# Minibinder substitutions against a RanBP2-type domain-containing protein

The target was a RanBP2-type domain-containing protein.

Target sequence: MKVFIGNSPTEAHIVQQQLKNEGILCEVRGEGVYTLRGEVPFDENTLPYVWLIDNKQHVKAKAIIAEWQEQLKADLEKRDWVCPRCNEVNEAQFGACWSCQALAPTEVSPT

Starting minibinder: GHHHSDDEAAIRRLRIIRAAAALAEELKEVLGDEEKEEVDEVYEVFKRYFSGDGPRARDEVRKIFRKHPALAHYAMNQVRKALEAESQ

Computed backbone of the complex, before any changes:
């Protein structure tokens, strides 16, 4: 069954990898049709998707995907942080200082 | 002048670059040519950001998180994991 429809093949493969890391049997499908996106009418049937092979894993798969989507959203709401080691300002989404590579404080992480 | 803290920063920078490179190669094994260019774009921005050019790359970083949010998030998680493993 389809558990995720990607906006691109890259996104679909990233989601598949997240699921595989948790022992979920799934594959990316629809990449061939997506390759034709400029040559045929483009709609959700032309988007790549993650297909769950073992339907018994459906609840777990959807939970992992939902958490991943929440992490993406949370990253966009994070604020810039000041490196305690070198005092340089760092972009919210990065976990290490651009200047000295010190790890970001835990409170600036996604969760 | 070569210092212990400079050595540690150089090692961390190398590990970040390796993690980003490994991400790029892993994803490109399953992607088409257009998607490979997306991976290369994200990889180069991460590489530049951590190579001491952070202020110049900051706008590019914000741009790739808007343009390729899933890929940029995935890349950042791989970098964070590599750095956290190093500090244990």
């Amino acid at each position: 069954m389809k558990v995720f429809i990607g906006n691109s093949p890259t996104e679909a493969h990233i989601v598949q990898q997240q699921l595989k890391n948790e022992g979920i049997l799934c594959e990316v499908r629809g990449e061939g049709v997506y390759t034709l996106r400029g040559e045929v009418p483009f709609d959700e049937n032309t988007l790549p998707y993650v297909w769950l092979i073992d339907n018994k894993q459906h609840v777990k798969a959807k939970a992992i995907i939902a958490e991943w989507q929440e992490q993406l959203k949370a990253d966009l709401e994070k604020r810039d942080w000041v490196c305690p080691r070198c005092n340089e300002v760092n972009e919210a989404q990065f976990g290490a200082c651009w200047s000295c590579q010190a790890l970001a404080p835990t409170e600036v992480s996604p969760t | 002048g070569h210092h212990h803290s400079d050595d540690e920063a150089a090692i961390r920078r190398l590990r970040i670059i390796r993690a980003a490179a490994a991400l790029a190669e892993e994803l490109k094994e399953v992607l088409g040519d257009e998607e490979k260019e997306e991976v290369d774009e994200v990889y180069e921005v991460f590489k530049r950001y951590f190579s001491g050019d952070g202020p110049r790359a900051r706008d590019e970083v914000r741009k790739i998180f808007r343009k390729h949010p899933a890929l940029a998030h995935y890349a950042m998680n791989q970098v964070r994991k590599a750095l956290e493993a190093e500090s244990q």

All structures and binding outcomes here were computed, and none was measured.

## Round 1: F46R

In the F46R variant, the predicted interaction with the target was greatly weakened. Binder Phe46, in helix 2, had rested against target Phe94, whereas the arginine variant could not be placed reliably. A charged group was probably a poor partner for that aromatic ring. The starting design remained the incumbent.

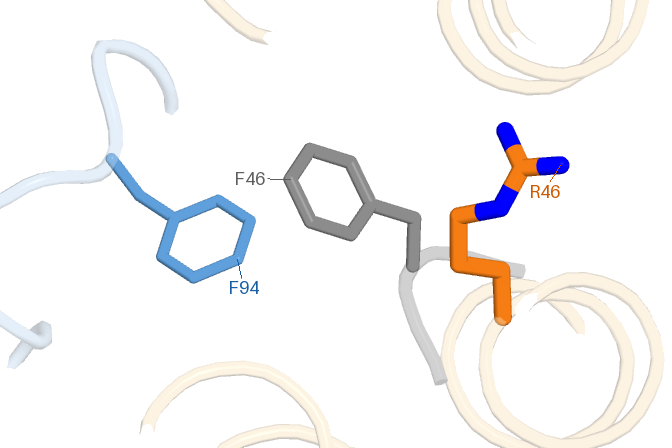
F46R overlaid on the earlier pose near target Phe94, with the old side chain gray, the new one orange and the target blue. Each close-up shows one of several predicted models, with close polar atoms joined by dashes; the text follows the consensus of the predictions, so the two can differ.

## Round 2: V61T+E84Q

The predicted outcome of V61T+E84Q for engagement of the target was essentially no change. In helix 3, threonine, shaped much like valine, kept the packing against target Glu91 and Phe94. Binder residue 84 only grazed target Leu103, whether charged or neutral. Neither substitution was kept.

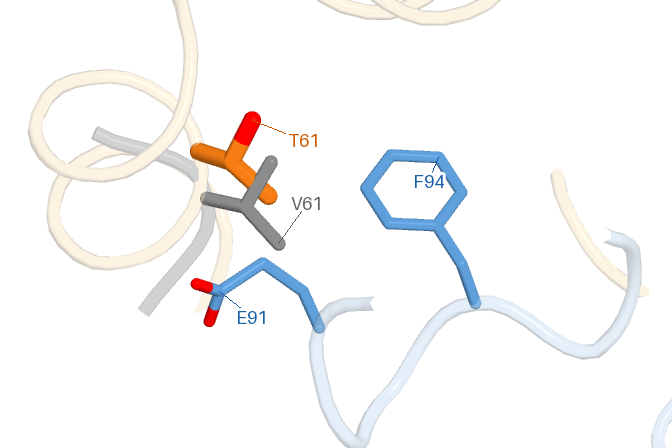
V61T beside target Glu91 and Phe94.

## Round 3: P55L+R58A

Grafting P55L+R58A onto the incumbent left its modelled grip about the same. In helix 3, leucine took over proline's nonpolar contact with target Trp98. Binder Arg58 had only brushed target Val89 and Glu91, and alanine settled against the latter. The incumbent stood.

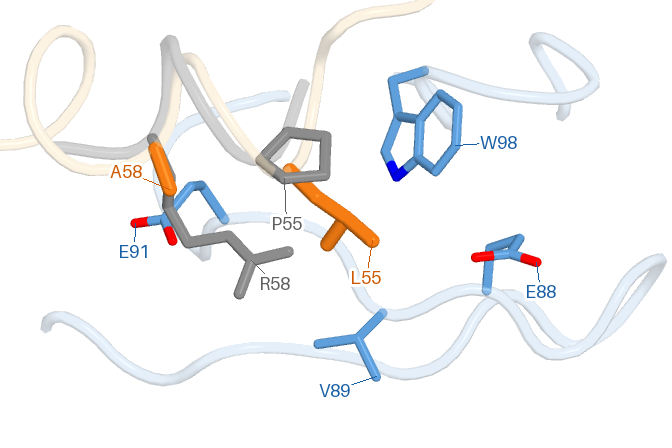
P55L+R58A with target Glu88, Val89, Glu91 and Trp98.

## Round 4: F65L+L83I

Predicted binding by the F65L+L83I variant surpassed that of the incumbent. In helix 3, Leu65 kept the contact with target Gln93 but lost that with Phe94. In helix 4, Ile83 retained target Leu103 but left Ala96. Elsewhere, binder His73 gained packing against target Asp75. These shifts did not readily explain the gain, and both substitutions were carried forward.

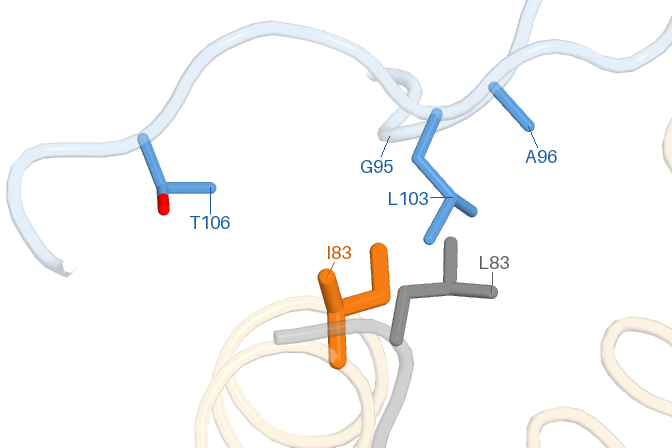
L83I near target Gly95, Ala96, Leu103 and Thr106.

## Round 5: L31N+Y74M

In the L31N+Y74M variant, the modelled interaction was severely weakened. Binder Leu31, in a loop, had lain against target Thr10 and His13, while Tyr74 in helix 4 had packed against target Ile14 and hydrogen-bonded to Gln17. The variant had no dependable pose. Losing either the leucine's nonpolar bulk or the tyrosine's ring and hydroxyl could have been responsible. The pair was discarded.

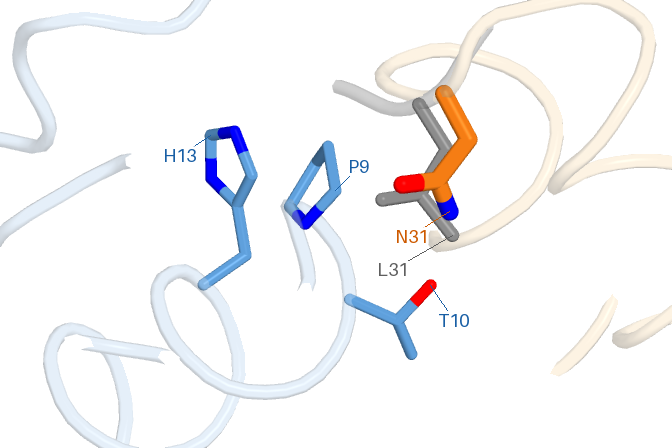
L31N overlaid on the earlier pose near target Pro9, Thr10 and His13.

## Round 6: E35D+R80D

The computed outcome of E35D+R80D for target engagement was no appreciable change. The shorter Asp35 in helix 2 only skimmed target Pro9 and Thr10, where glutamate had packed against Pro9. Binder Arg80 had formed a salt bridge with target Asp75 and a hydrogen bond to the Gln93 backbone, while aspartate made no lasting contact. Those interactions seemed dispensable, though new contacts from binder Arg62 and His73 may have compensated. The incumbent stayed.

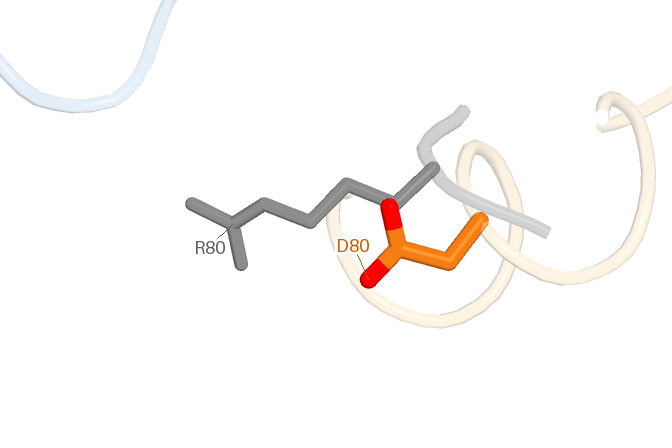
R80D with the old binder overlaid on the new pose, and no target residue near enough to draw.

## Round 7: H73R+M76V

Grafting H73R+M76V onto the incumbent improved its predicted grip. In helix 4, His73 had hydrogen-bonded to target Asp75. Arginine formed salt bridges with Asp75 and Glu107 and still packed against Gln71 and Leu72, although it left Trp68 and approached the like-charged Lys78. Binder Val76 touched target Glu107, whereas methionine had contacted Gln93 and Phe94. A long cation plausibly suited the acidic patch, but neither substitution was tested alone. Both were adopted.

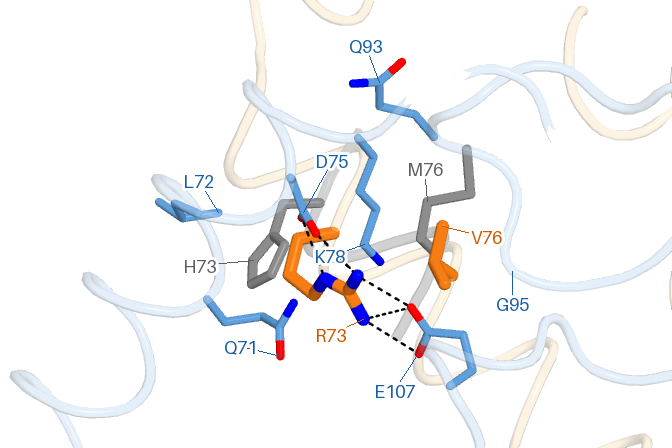
H73R+M76V among target Gln71, Leu72, Asp75, Lys78, Gln93, Gly95 and Glu107.

## Round 8: P55R

Predicted binding by the P55R variant trailed far behind that of the incumbent. Arginine kept the packing against target Trp98 and added a salt bridge to Glu88. However, binder Arg73 lost its bridge to target Glu107, and binder Arg80 left target Leu103. Since leucine had been tolerated at position 55 alongside R58A, the arginine may have shifted the docking through its length or charge. It was not kept.

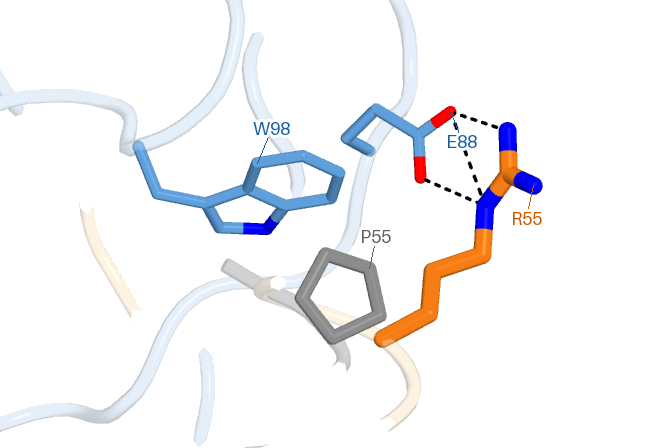
P55R beside target Glu88 and Trp98.

## Round 9: F50Y

In the F50Y variant, the predicted interaction was strengthened. The helix 2 ring still packed against target Phe94, Ala96, Cys97 and Trp98, and the new hydroxyl hydrogen-bonded to the Ala96 backbone. The gain probably came from adding that bond without sacrificing packing. This variant became the incumbent.

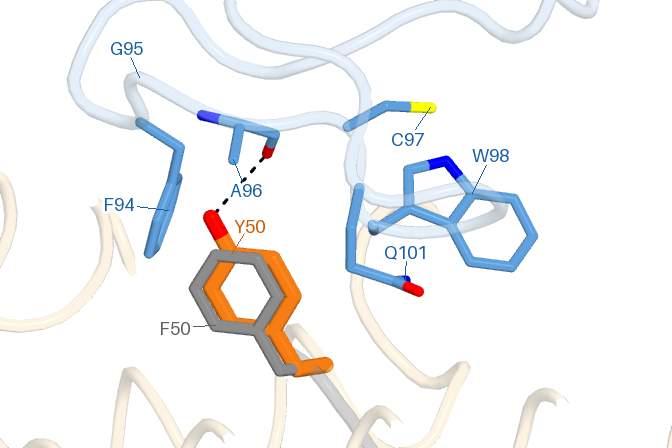
F50Y with target Phe94, Gly95, Ala96, Cys97, Trp98 and Gln101.

## Round 10: E35D+Y74F

The modelled outcome of E35D+Y74F for target engagement was a large loss. Binder Asp35 still met target Pro9. Binder Phe74 preserved the packing against target Ile14 and Gln17 but could not hydrogen-bond to Gln17. Because E35D had been tolerated in round 6, the missing hydroxyl was the likelier cause, though that comparison involved a different background. Both substitutions were dropped.

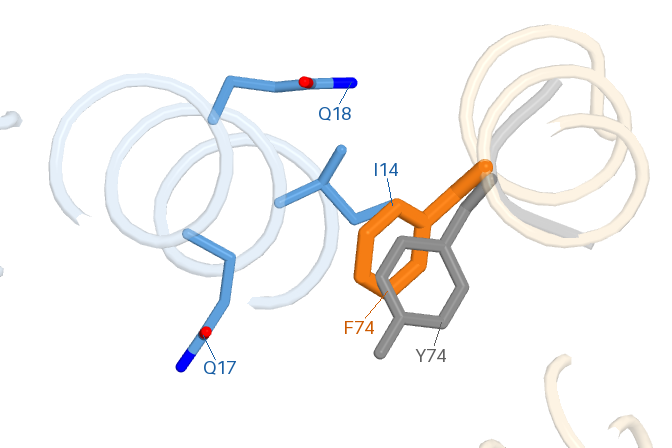
Y74F beside target Ile14, Gln17 and Gln18.

## Round 11: P55R+R80D

Grafting P55R+R80D onto the incumbent sharply loosened its predicted grip. Binder Arg55 again reached target Glu88, and binder Arg73 again lost Glu107. At binder position 80, aspartate traded packing against target Leu103 for a hydrogen bond to the Gly95 backbone. The resemblance to round 8 suggested that P55R could account for the loss. The incumbent was retained.

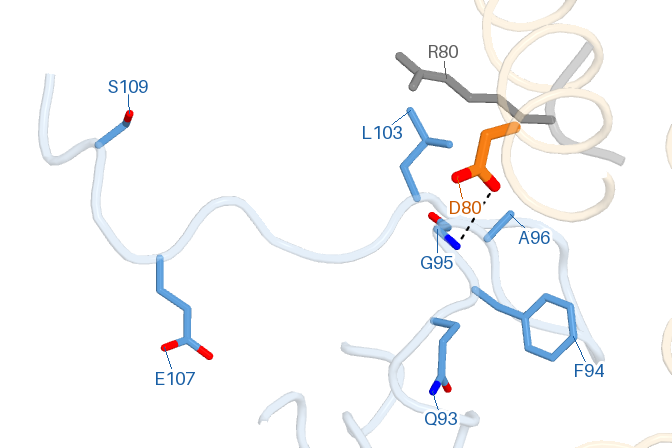
R80D near target Gln93, Phe94, Gly95, Ala96, Leu103, Glu107 and Ser109.

## Round 12: R12T+E35Y

Computed binding by the R12T+E35Y variant fell well short of the incumbent's. In helix 1, threonine touched target Gln101 without arginine's hydrogen bond. The bulkier Tyr35 stayed on target Pro9, but binder Leu27 and Val30 lost their packing against the target helix bearing His13 and Ile14. Either substitution could have disturbed the fit, and neither was kept.

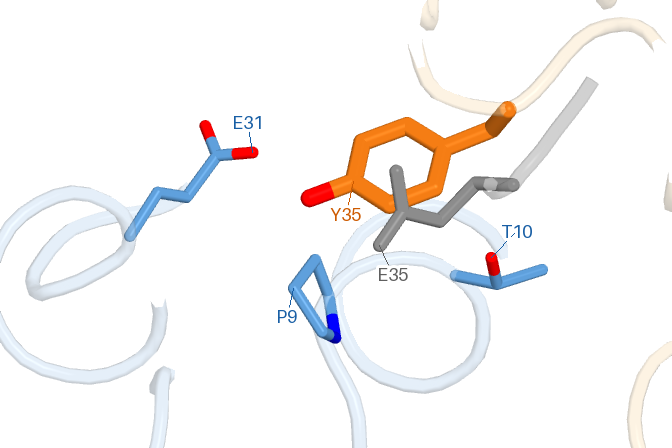
E35Y near target Pro9, Thr10 and Glu31.

## Round 13: F46L+K81L

In the F46L+K81L variant, the predicted interaction was much weaker. Binder Leu46 still touched target Phe94. Binder Lys81 had only grazed target Asn21, and leucine found no steady partner. The bridge from binder Arg73 to target Glu107 also disappeared. Together with round 1, this suggested a preference for an aromatic ring at position 46, although K81L may have contributed. The pair was set aside.

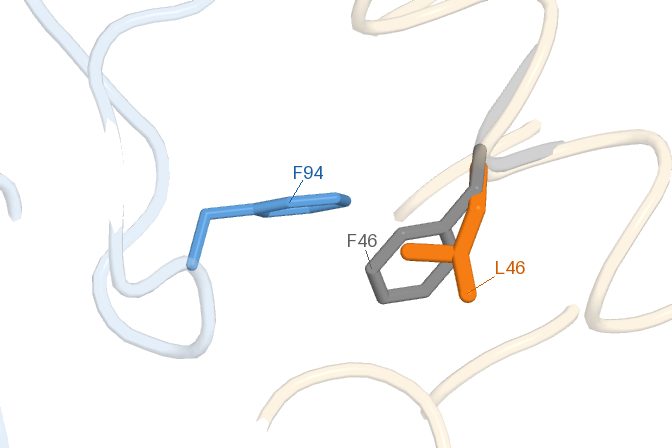
F46L beside target Phe94.

## Round 14: L31A+E38D

The predicted outcome of L31A+E38D for target engagement was a steep loss. Binder Ala31 gave up leucine's packing against target His13 and only brushed Thr10. In helix 2, Asp38 lost glutamate's hydrogen bond to target Thr10. Nearby, binder Leu27 came off the target and binder Glu34 lost its salt bridge to target Arg37. The shortened side chains probably lacked the necessary reach, but their effects could not be separated. The incumbent held.

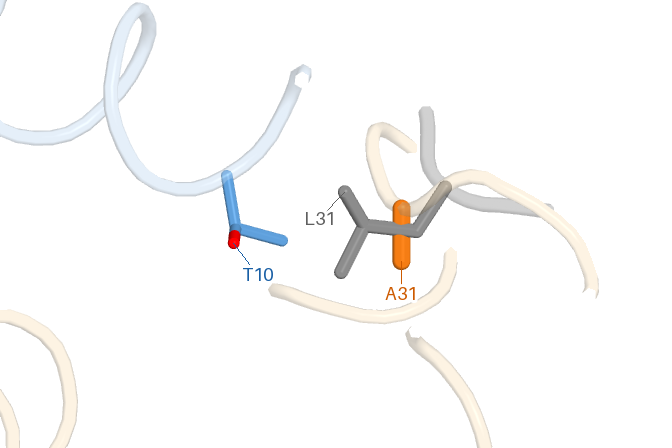
L31A near target Thr10, with the old binder overlaid on the new pose.

## Round 15: P55R

Grafting P55R alone onto the incumbent, which now carried Tyr50, greatly loosened its modelled grip. Arginine once more touched target Trp98 and paired with Glu88. Meanwhile, binder Tyr50, Ala70 and Arg73 lost contact with target Cys97, Glu11 and Glu107, respectively. The local salt bridge again seemed to come at the expense of the wider fit, and the substitution was dropped.

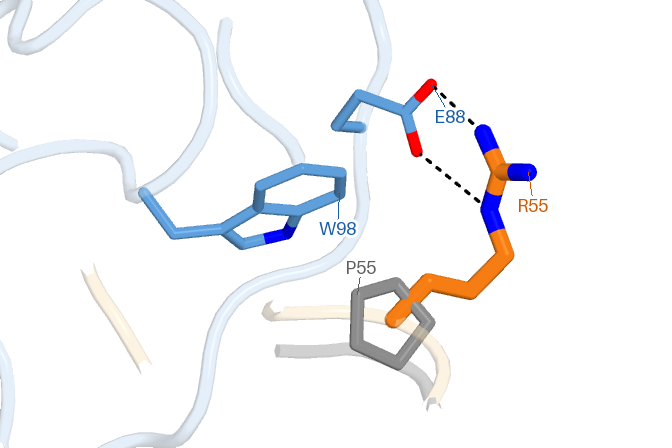
P55R with target Glu88 and Trp98.

## Round 16: L31W

Predicted binding by the L31W variant trailed the incumbent's by a wide margin. Tryptophan spread across target Thr10, His13 and Ile14, where leucine had touched only His13. Yet binder Leu27 and Val30 lost their hold on that helix, and binder Glu34 approached the like-charged target Glu31. The large ring may have wedged its neighbors away. It was not adopted.

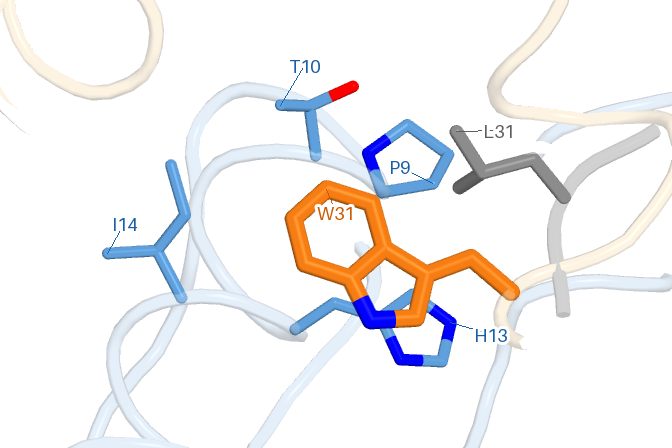
L31W beside target Pro9, Thr10, His13 and Ile14.

## The final design

The best design emerged from round 9 and carried F50Y+F65L+H73R+M76V+L83I. Its predicted binding was far better than that of the starting design, and its interface was modelled with confidence.

Final sequence: GHHHSDDEAAIRRLRIIRAAAALAEELKEVLGDEEKEEVDEVYEVFKRYYSGDGPRARDEVRKILRKHPALARYAVNQVRKAIEAESQ

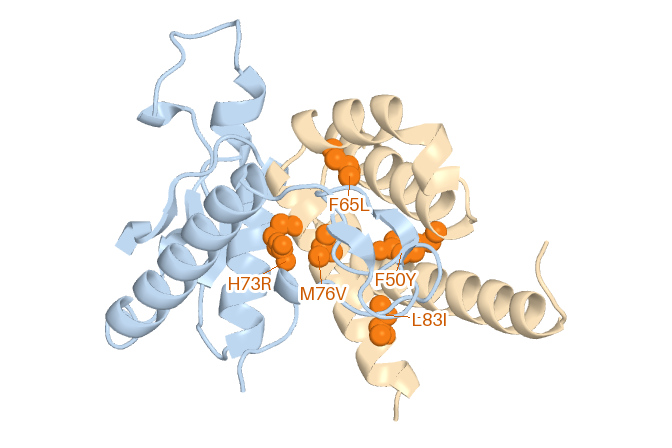
The final complex, with the target pale blue, the binder pale orange and side chains that differ from the start as orange spheres.

## What the predictions favored

Against the target loop spanning Phe94 to Trp98, the predictions favored aromatic binder residues: Phe46, the untested Tyr49, and Tyr50 with its backbone hydrogen bond. Position 55 suited a nonpolar residue against target Trp98. Leu65 and Ile83 were favored as a pair.

Along the target helix from Pro9 to Gln17, the preferred binder had a medium-sized aliphatic residue at 31, supported by Leu27 and Val30. It also kept Glu38 and Tyr74 for hydrogen bonds to target Thr10 and Gln17, though neither was changed in isolation. Binder Arg73, introduced with Val76, complemented target Asp75 and Glu107, while binder Arg58 and Arg62 paired with target Asp80 and Glu91. Binder positions 58, 61, 80 and 84 appeared more forgiving in the combinations tried.

The clearest substitutions to avoid were arginine at binder position 46 or 55 and tryptophan at 31. Removing the Tyr74 hydroxyl or shortening Leu31 and Glu38 also looked risky. A new contact was favored when the surrounding packing survived, as with Tyr50, and disfavored when existing contacts gave way, as with Arg55 and Trp31.